# Designing a minibinder for a high-potential iron-sulfur protein

A loop phenylalanine followed by two glycines is the landmark of this site on a bacterial high-potential iron-sulfur protein. A 74-residue helical minibinder is modelled against it. Every structure and binding effect described here is predicted, and none has been measured.

Target sequence: MTKHTADTNRRRFIKLTVTGLAAAPLANAMFSGSAEAADMVSESEPTAVALKYKMDATKAPERKDKSAFCNNCSLYTGKPGDANGPCTVFGGKLVSSKGWCASWVKKA

Starting binder: SEEEAARQRRIREALQVEMAQIFELVRDGELGNVRSRARRLRRRVDRAGLPPRQVEMFERDFRVLARKYREASS

A model of the two together, with the target as the first chain:
């Protein structure tokens, strides 16, 4: 855990203090994505251009690992079987689950 | 206000672009300035006044970056 996360939460918000395993219903802060109408990342927006993001990973010329897809990336927070899901480096905007970008990191 | 929201969006997007550029350096094995740029970026994120959810996404990105940096430098 980084100390920046805890420090930021204290200064901005009181104590969201227990980040431990909350009861399953309260963990839905991570799982309440159904309430948010997130926009889809466009391949042409500045962050996508900088990350060389492609909705179809097979069309990403700088992708060297042919098994690398958003659905197996540590930054992807959607479900693997979904067509699209949120990505943290795009601020929670939706990426194609079969896409790729230069910040791809294998999911543990 | 709408003006403030637009300003916050521009700030967040600039921070996202910088993060992306640092990941690109690590991907390319150009590690010399990665740590200093990442530290500066972390300070910018801390000062930006972003909603907690956005801050959390950057923190997750920093953890991933640290791991990828270690892999590239080992």
């Amino acid at each position: 855990m980084t100390k920046h996360t805890a420090d930021t939460n204290r200064r901005r918000f009181i104590k969201l203090t227990v980040t431990g395993l909350a009861a399953a219903p309260l963990a839905n802060a991570m799982f309440s994505g159904s309430a948010e109408a997130a926009d889809m990342v466009s391949e042409s927006e500045p962050t996508a251009v900088a990350l060389k993001y492609k909705m179809d990973a097979t069309k990403a010329p700088e992708r060297k690992d042919k098994s690398a897809f958003c659905n197996n990336c540590s930054l992807y927070t959607g479900k693997p079987g979904d067509a699209n899901g949120p990505c943290t480096v795009f601020g929670g905007k939706l990426v194609s689950s079969k896409g790729w970008c230069a910040s791809w990191v294998k999911k543990a | 206000s709408e003006e403030e929201a637009a300003r916050q969006r521009r700030i967040r997007e600039a921070l996202q672009v910088e993060m992306a550029q640092i990941f690109e350096l690590v991907r390319d094995g150009e590690l010399g300035n990665v740590r200093s740029r990442a530290r500066r970026l972390r300070r910018r994120v801390d000062r930006a006044g972003l909603p907690p959810r956005q801050v959390e996404m950057f923190e997750r990105d920093f953890r991933v970056l640290a791991r990828k940096y270690r892999e590239a430098s080992s």

Initially, the binder's first helix meets target residues including Thr47, Leu51 and the landmark Phe90, while its third helix meets the target's Leu75, Thr88, Gly91, Gly92 and Val105. Each design makes one substitution in the incumbent, the best binder so far, and is compared with it.

## Met57Phe

Binder Met57, in the third helix, rests against target Thr88, Gly91 and Gly92. Does Met57Phe send predicted binding up, send it down, or leave it flat?

Up. Phenylalanine meets the same residues, and binder Met19 and Glu24 gain contacts with target Val89 and Ala102, respectively. Glycines leave their backbone accessible, which probably suits a flat ring. Phe57 is carried forward.

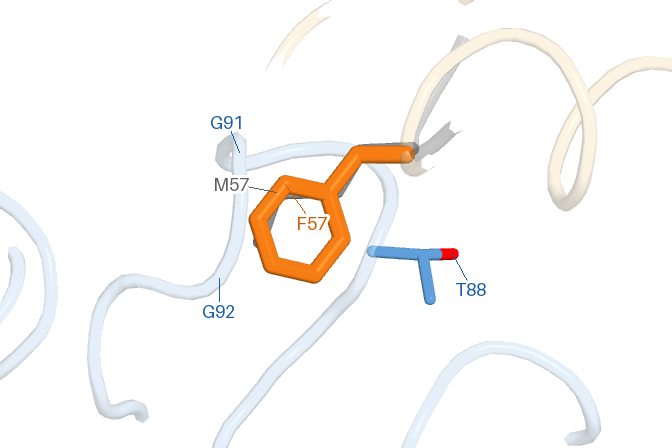
Met57Phe is shown with the old side chain in gray, the new one in orange, and target Thr88, Gly91 and Gly92 in blue. Here and below, any dashes link polar atoms that lie close in one sampled model; the discussion ignores those that don't recur across predictions.

## Gln16Ser

Binder Gln16, in the first helix, lies against target Phe90. Is Gln16Ser expected to increase affinity?

No; a decrease is expected. Serine hydrogen-bonds to the backbone of target Val89 but gives up Phe90, and binder Lys68 loses its hydrogen bond to the backbone of target Lys106. Such losses may outweigh the contacts gained. Gln16 stays.

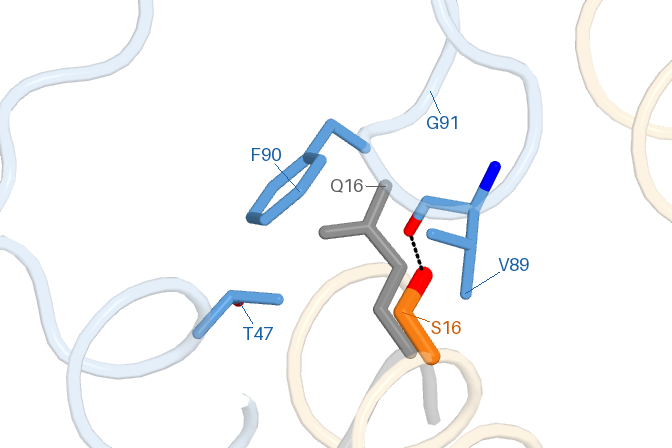
Gln16Ser is shown beside target Thr47, Val89, Phe90 and Gly91.

## Glu13Leu

Binder Glu13, in the first helix, sits near another negative charge, target Glu45. True or false: with Glu13Leu, the binder is predicted to bind less well than the incumbent?

False; it is predicted to bind far better. Leucine settles against target Pro46 and Thr47, the binder shifts, and its Gln16 trades target Phe90 for Thr47 and a hydrogen bond to the Val89 backbone. Both charge relief and nonpolar packing may contribute. Leu13 joins Phe57 in the incumbent.

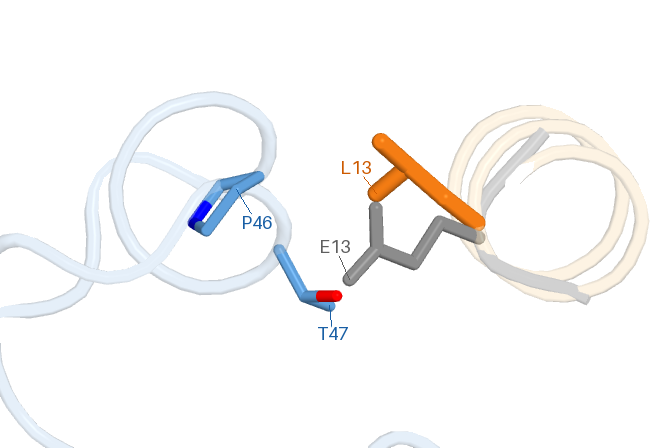
Glu13Leu is shown at target Pro46 and Thr47, with the old binder laid onto the new pose.

## Phe57Ile

Binder Phe57 now covers target Gly91 and Gly92. Up, down or flat: what does Phe57Ile do to computed binding?

Sharply down. Isoleucine contacts target Thr88 instead of the glycines, and the binder adopts a different pose. A branched side chain probably cannot lie along the backbone as a ring does. Phe57 remains.

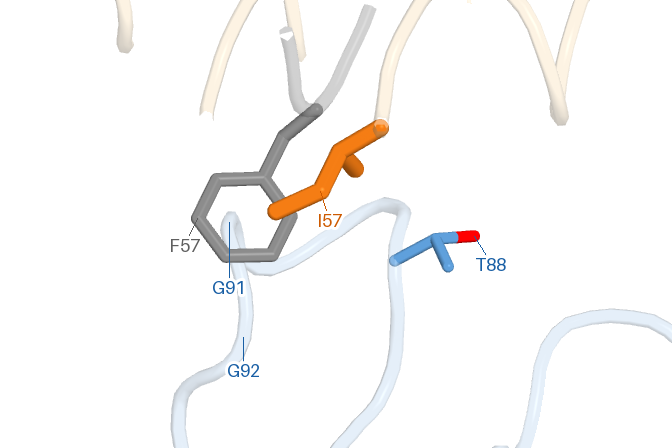
Phe57Ile is shown with target Thr88, Gly91 and Gly92.

## Lys68Ala

Binder Lys68, in the third helix, leans on target Val105 and hydrogen-bonds to the backbone of target Lys106. Should Lys68Ala be expected to raise affinity?

No; a large decrease is expected. Alanine only grazes Val105, and the binder moves. Lysine apparently supplies both a long hydrocarbon stem for packing and an amino group that reaches the target backbone. It is retained.

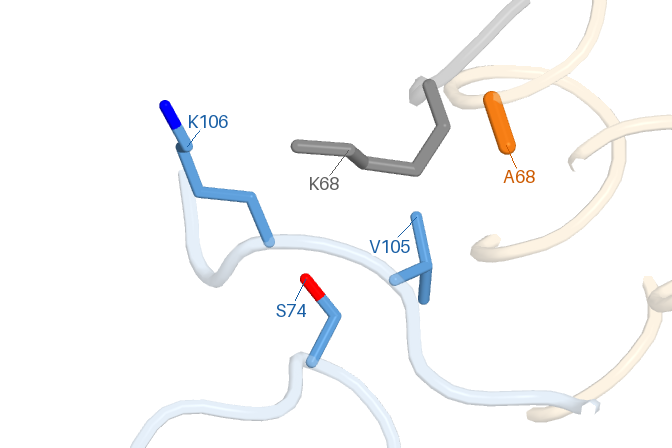
Lys68Ala is shown near target Ser74, Val105 and Lys106.

## Arg42Leu

Binder Arg42, in the second helix, just brushes target Thr8. True or false: Arg42Leu leaves modelled binding weaker than the incumbent's?

True, it binds less well in the model. Leucine finds target Phe13, but the pose shifts and binder Val64 loses target Ser74. These contacts do not clearly explain the decline. Arg42 stays.

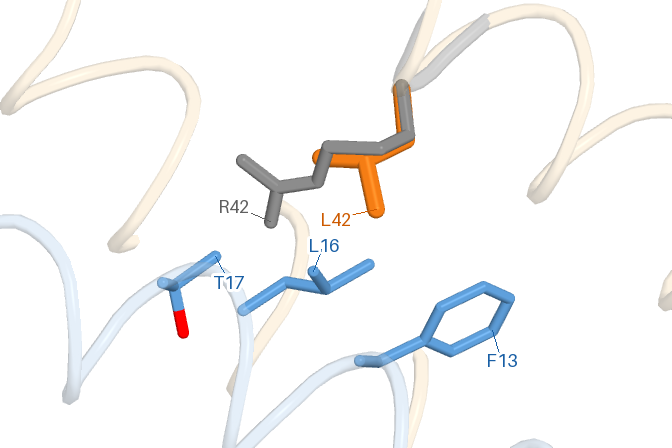
Arg42Leu is shown near target Phe13, Leu16 and Thr17, with the old binder overlaid on the new pose.

## Asp61Leu

Binder Asp61, in the third helix, nestles against target Thr88 and Val89, hydrogen-bonding to the threonine and to the valine's backbone. Is predicted binding up, down or flat with Asp61Leu?

Far down. The model cannot place this binder reliably, so there are no new contacts to interpret. Leucine's side chain cannot form hydrogen bonds, which suggests that a polar anchor has been removed. Asp61 is kept.

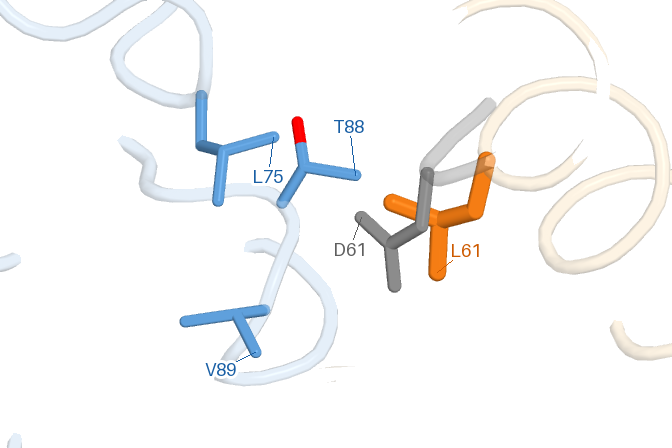
Asp61Leu is shown with target Leu75, Thr88 and Val89.

## Leu13Tyr

Binder Leu13 contacts target Pro46 and Thr47. Is Leu13Tyr expected to strengthen binding?

No; much weaker binding is expected. Tyrosine only skims target Thr47 and Lys93. The binder shifts, and although its Gln54 gains a hydrogen bond to the backbone of target Gly91, its Gln16 loses those to target Thr47 and Val89. The ring may be too bulky here. Leu13 remains.

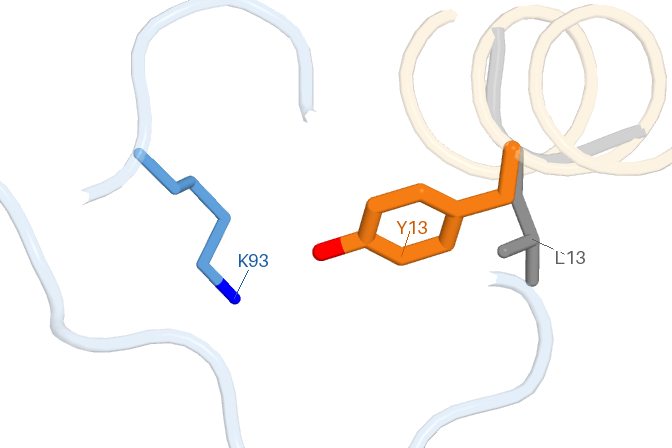
Leu13Tyr is shown near target Lys93, with the old binder superimposed on the new pose.

## Phe57Met

Phe57Met restores the binder's original residue in place of the ring lying over target Gly91 and Gly92. True or false: this design is predicted to bind less well than the incumbent?

True, and by a wide margin. Methionine reaches target Thr88 and Gly91 but misses Gly92, and in the shifted pose binder Asp61 loses its hydrogen bond to the backbone of target Val89. A rigid ring may help seat the helix. The incumbent stands.

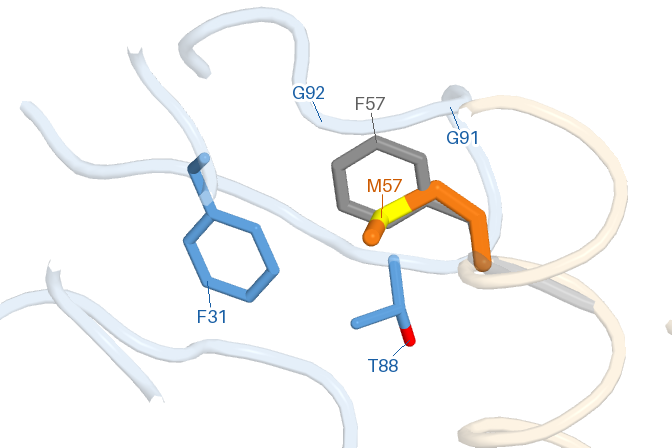
Phe57Met is shown with target Phe31, Thr88, Gly91 and Gly92, the old binder laid onto the new pose.

## Phe57Gln

Phe57Gln puts a flexible, polar side chain where the binder's ring meets target Gly91 and Gly92. Does computed binding go up, go down or stay flat?

Steeply down. No dependable pose emerges, so contacts offer no explanation, though glutamine plausibly lacks the broad face that the glycines favor. Phe57 stays.

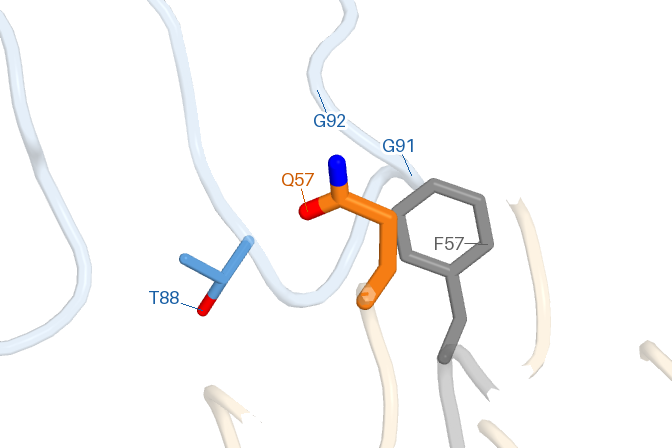
Phe57Gln is shown beside target Thr88, Gly91 and Gly92.

## Arg27His

Binder Arg27, in the first helix, lies against target Trp104 and hydrogen-bonds to the target backbone at Ala102 and Trp104. Is Arg27His expected to increase affinity?

Yes, a large increase is expected. Histidine fits against target Lys64, Trp100 and Ala102, hydrogen-bonds to the backbone of target Glu62, and bonds to Lys64 through its own backbone. The compact polar ring seems to suit this cluster of loop residues.

As the pose shifts, binder Glu24 gains a salt bridge to target Lys52, and binder Val17 and Phe23 reach target Pro46 and Val89, respectively. Binder Leu13 loses its packing with target Pro46 and Thr47. His27 joins Leu13 and Phe57 in the incumbent.

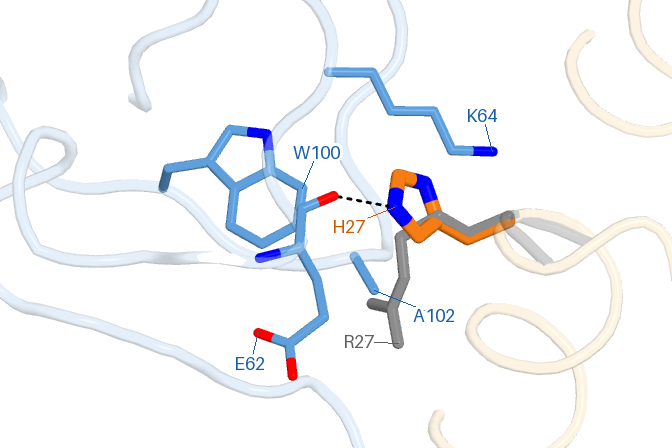
Arg27His is shown among target Glu62, Lys64, Trp100 and Ala102, with the old binder overlaid on the new pose.

## Arg42Val

Binder Arg42 now makes only glancing contact with target Asp7. True or false: with Arg42Val, predicted binding falls below the incumbent's?

False; it is predicted to bind about as well. The pose shifts, and both the valine and binder Glu59 meet target Phe13. As with leucine, reaching that residue brings no evident benefit. Arg42 is retained.

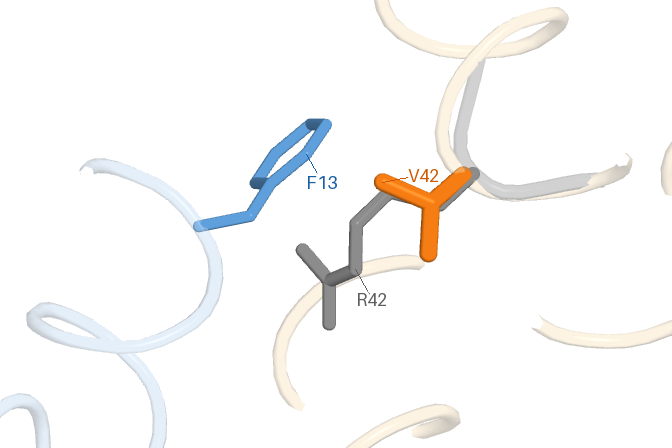
Arg42Val is shown at target Phe13, with the old binder superimposed on the new pose.

## Glu24Tyr

Binder Glu24, in the first helix, forms a salt bridge with target Lys52 and touches target Ala102. Is higher affinity expected from Glu24Tyr?

No; essentially no change is expected. Tyrosine lies against target Lys52, Glu62 and Ala102 and hydrogen-bonds to Glu62, perhaps just repaying the lost salt bridge. Glu24 stays.

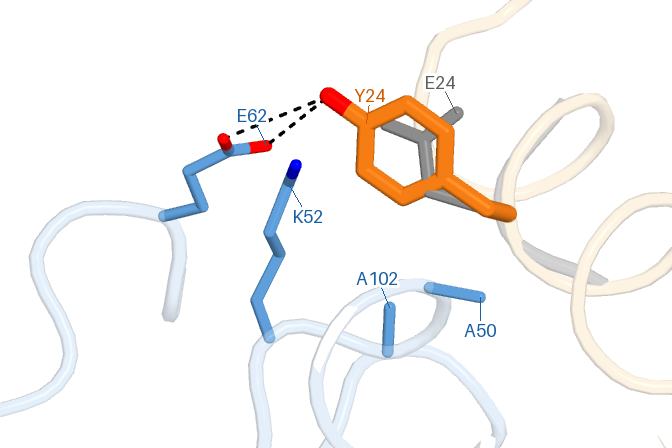
Glu24Tyr is shown with target Ala50, Lys52, Glu62 and Ala102.

## Gln16Ile

Binder Gln16 now only brushes target Thr47, Val89, Phe90 and Gly91. True or false: Gln16Ile weakens modelled binding?

True. Isoleucine presses against target Phe90 and Gly91, while binder Val17 loses target Pro46 and other contacts form elsewhere. The cause is unclear, but since serine also does worse, glutamine's combination of length and polarity may matter. It is kept.

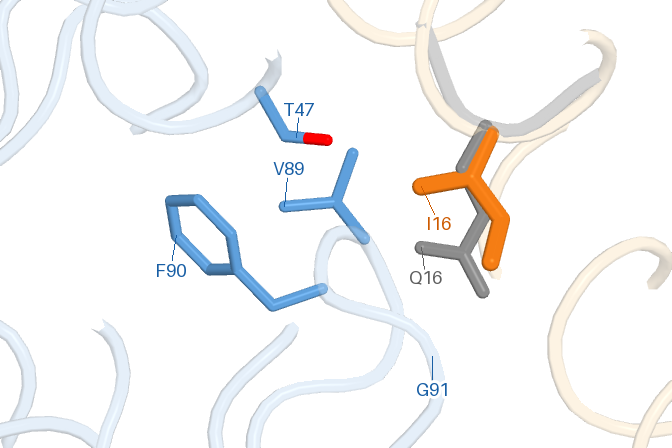
Gln16Ile is shown with target Thr47, Val89, Phe90 and Gly91, the old binder laid onto the new pose.

## Phe57His

In this incumbent, binder Phe57 spans target Thr88, Gly91 and Gly92. Up, down or flat: how does Phe57His affect predicted binding?

Flat. Histidine keeps Thr88 and Gly91, though not Gly92. Its smaller, more polar ring seems sufficient, suggesting that shape matters more here than hydrophobicity. The incumbent is unchanged.

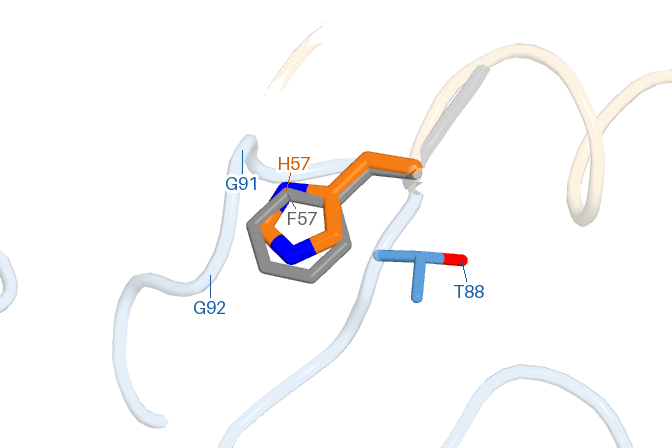
Phe57His is shown against target Thr88, Gly91 and Gly92.

## Phe23Tyr

Binder Phe23, in the first helix, sits among target Leu75, Val89 and Ser103. Is Phe23Tyr expected to improve affinity?

No; about the same affinity is expected. Tyrosine retains Leu75 and Ser103 but loses Val89, and its hydroxyl appears to add nothing useful. Phe23 remains.

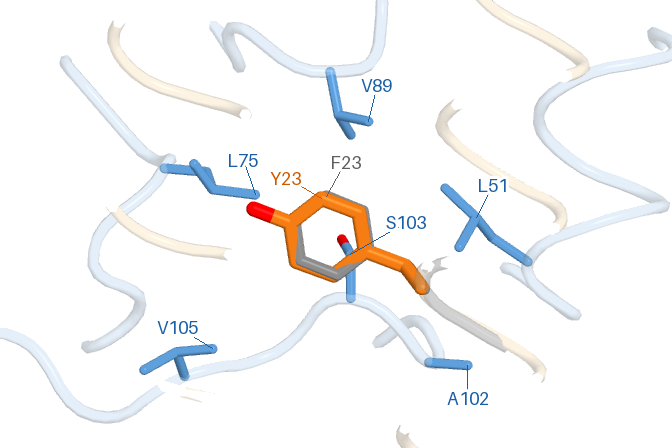
Phe23Tyr is shown among target Leu51, Leu75, Val89, Ala102, Ser103 and Val105.

## Phe57Tyr

Phe57Tyr adds a hydroxyl to the binder ring covering target Thr88, Gly91 and Gly92. True or false: the design no longer matches the incumbent in computed binding?

False; the two are predicted to bind about equally. Tyrosine contacts the same residues, consistent with a preference for a flat ring here. Phe57 stays.

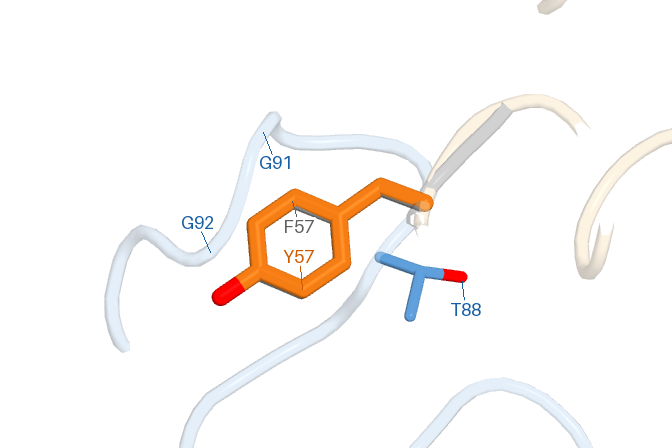
Phe57Tyr is shown with target Thr88, Gly91 and Gly92.

## Glu13Leu/Arg27His/Met57Phe

The best design overall carries Glu13Leu/Arg27His/Met57Phe. It is predicted to bind far better than the starting binder, and its interface is modelled with confidence.

Final sequence: SEEEAARQRRIRLALQVEMAQIFELVHDGELGNVRSRARRLRRRVDRAGLPPRQVEFFERDFRVLARKYREASS

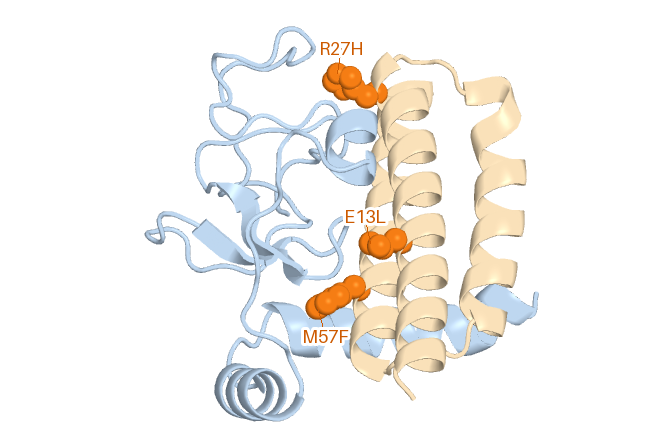
The final complex is shown with the target in pale blue, the binder in pale orange, and the Glu13Leu/Arg27His/Met57Phe side chains as orange spheres.

## What does this target want from a binder?

On the binder's third helix, the predictions favor an aromatic ring at position 57, over the target's glycine pair. Phenylalanine, histidine and tyrosine serve about equally. They also favor binder Asp61 for hydrogen bonds to target Thr88 and Val89, and the long binder Lys68, which ends up against target Val105 and bonded to the target backbone at Ala102 and Trp104.

On the first helix, they favor histidine at 27, beside target Trp100, and glutamine at 16. Leucine at 13 is preferred to glutamate or tyrosine, although its direct packing is absent from the final pose. Binder position 23 accepts phenylalanine or tyrosine, and 24 accepts glutamate or tyrosine.

The predictions argue against isoleucine, methionine or glutamine at binder position 57, leucine at 61, alanine at 68, serine or isoleucine at 16, and an acid near target Glu45. Nonpolar residues at binder position 42 reach target Phe13 without improving predicted affinity, so a new contact alone is no reason to keep a substitution.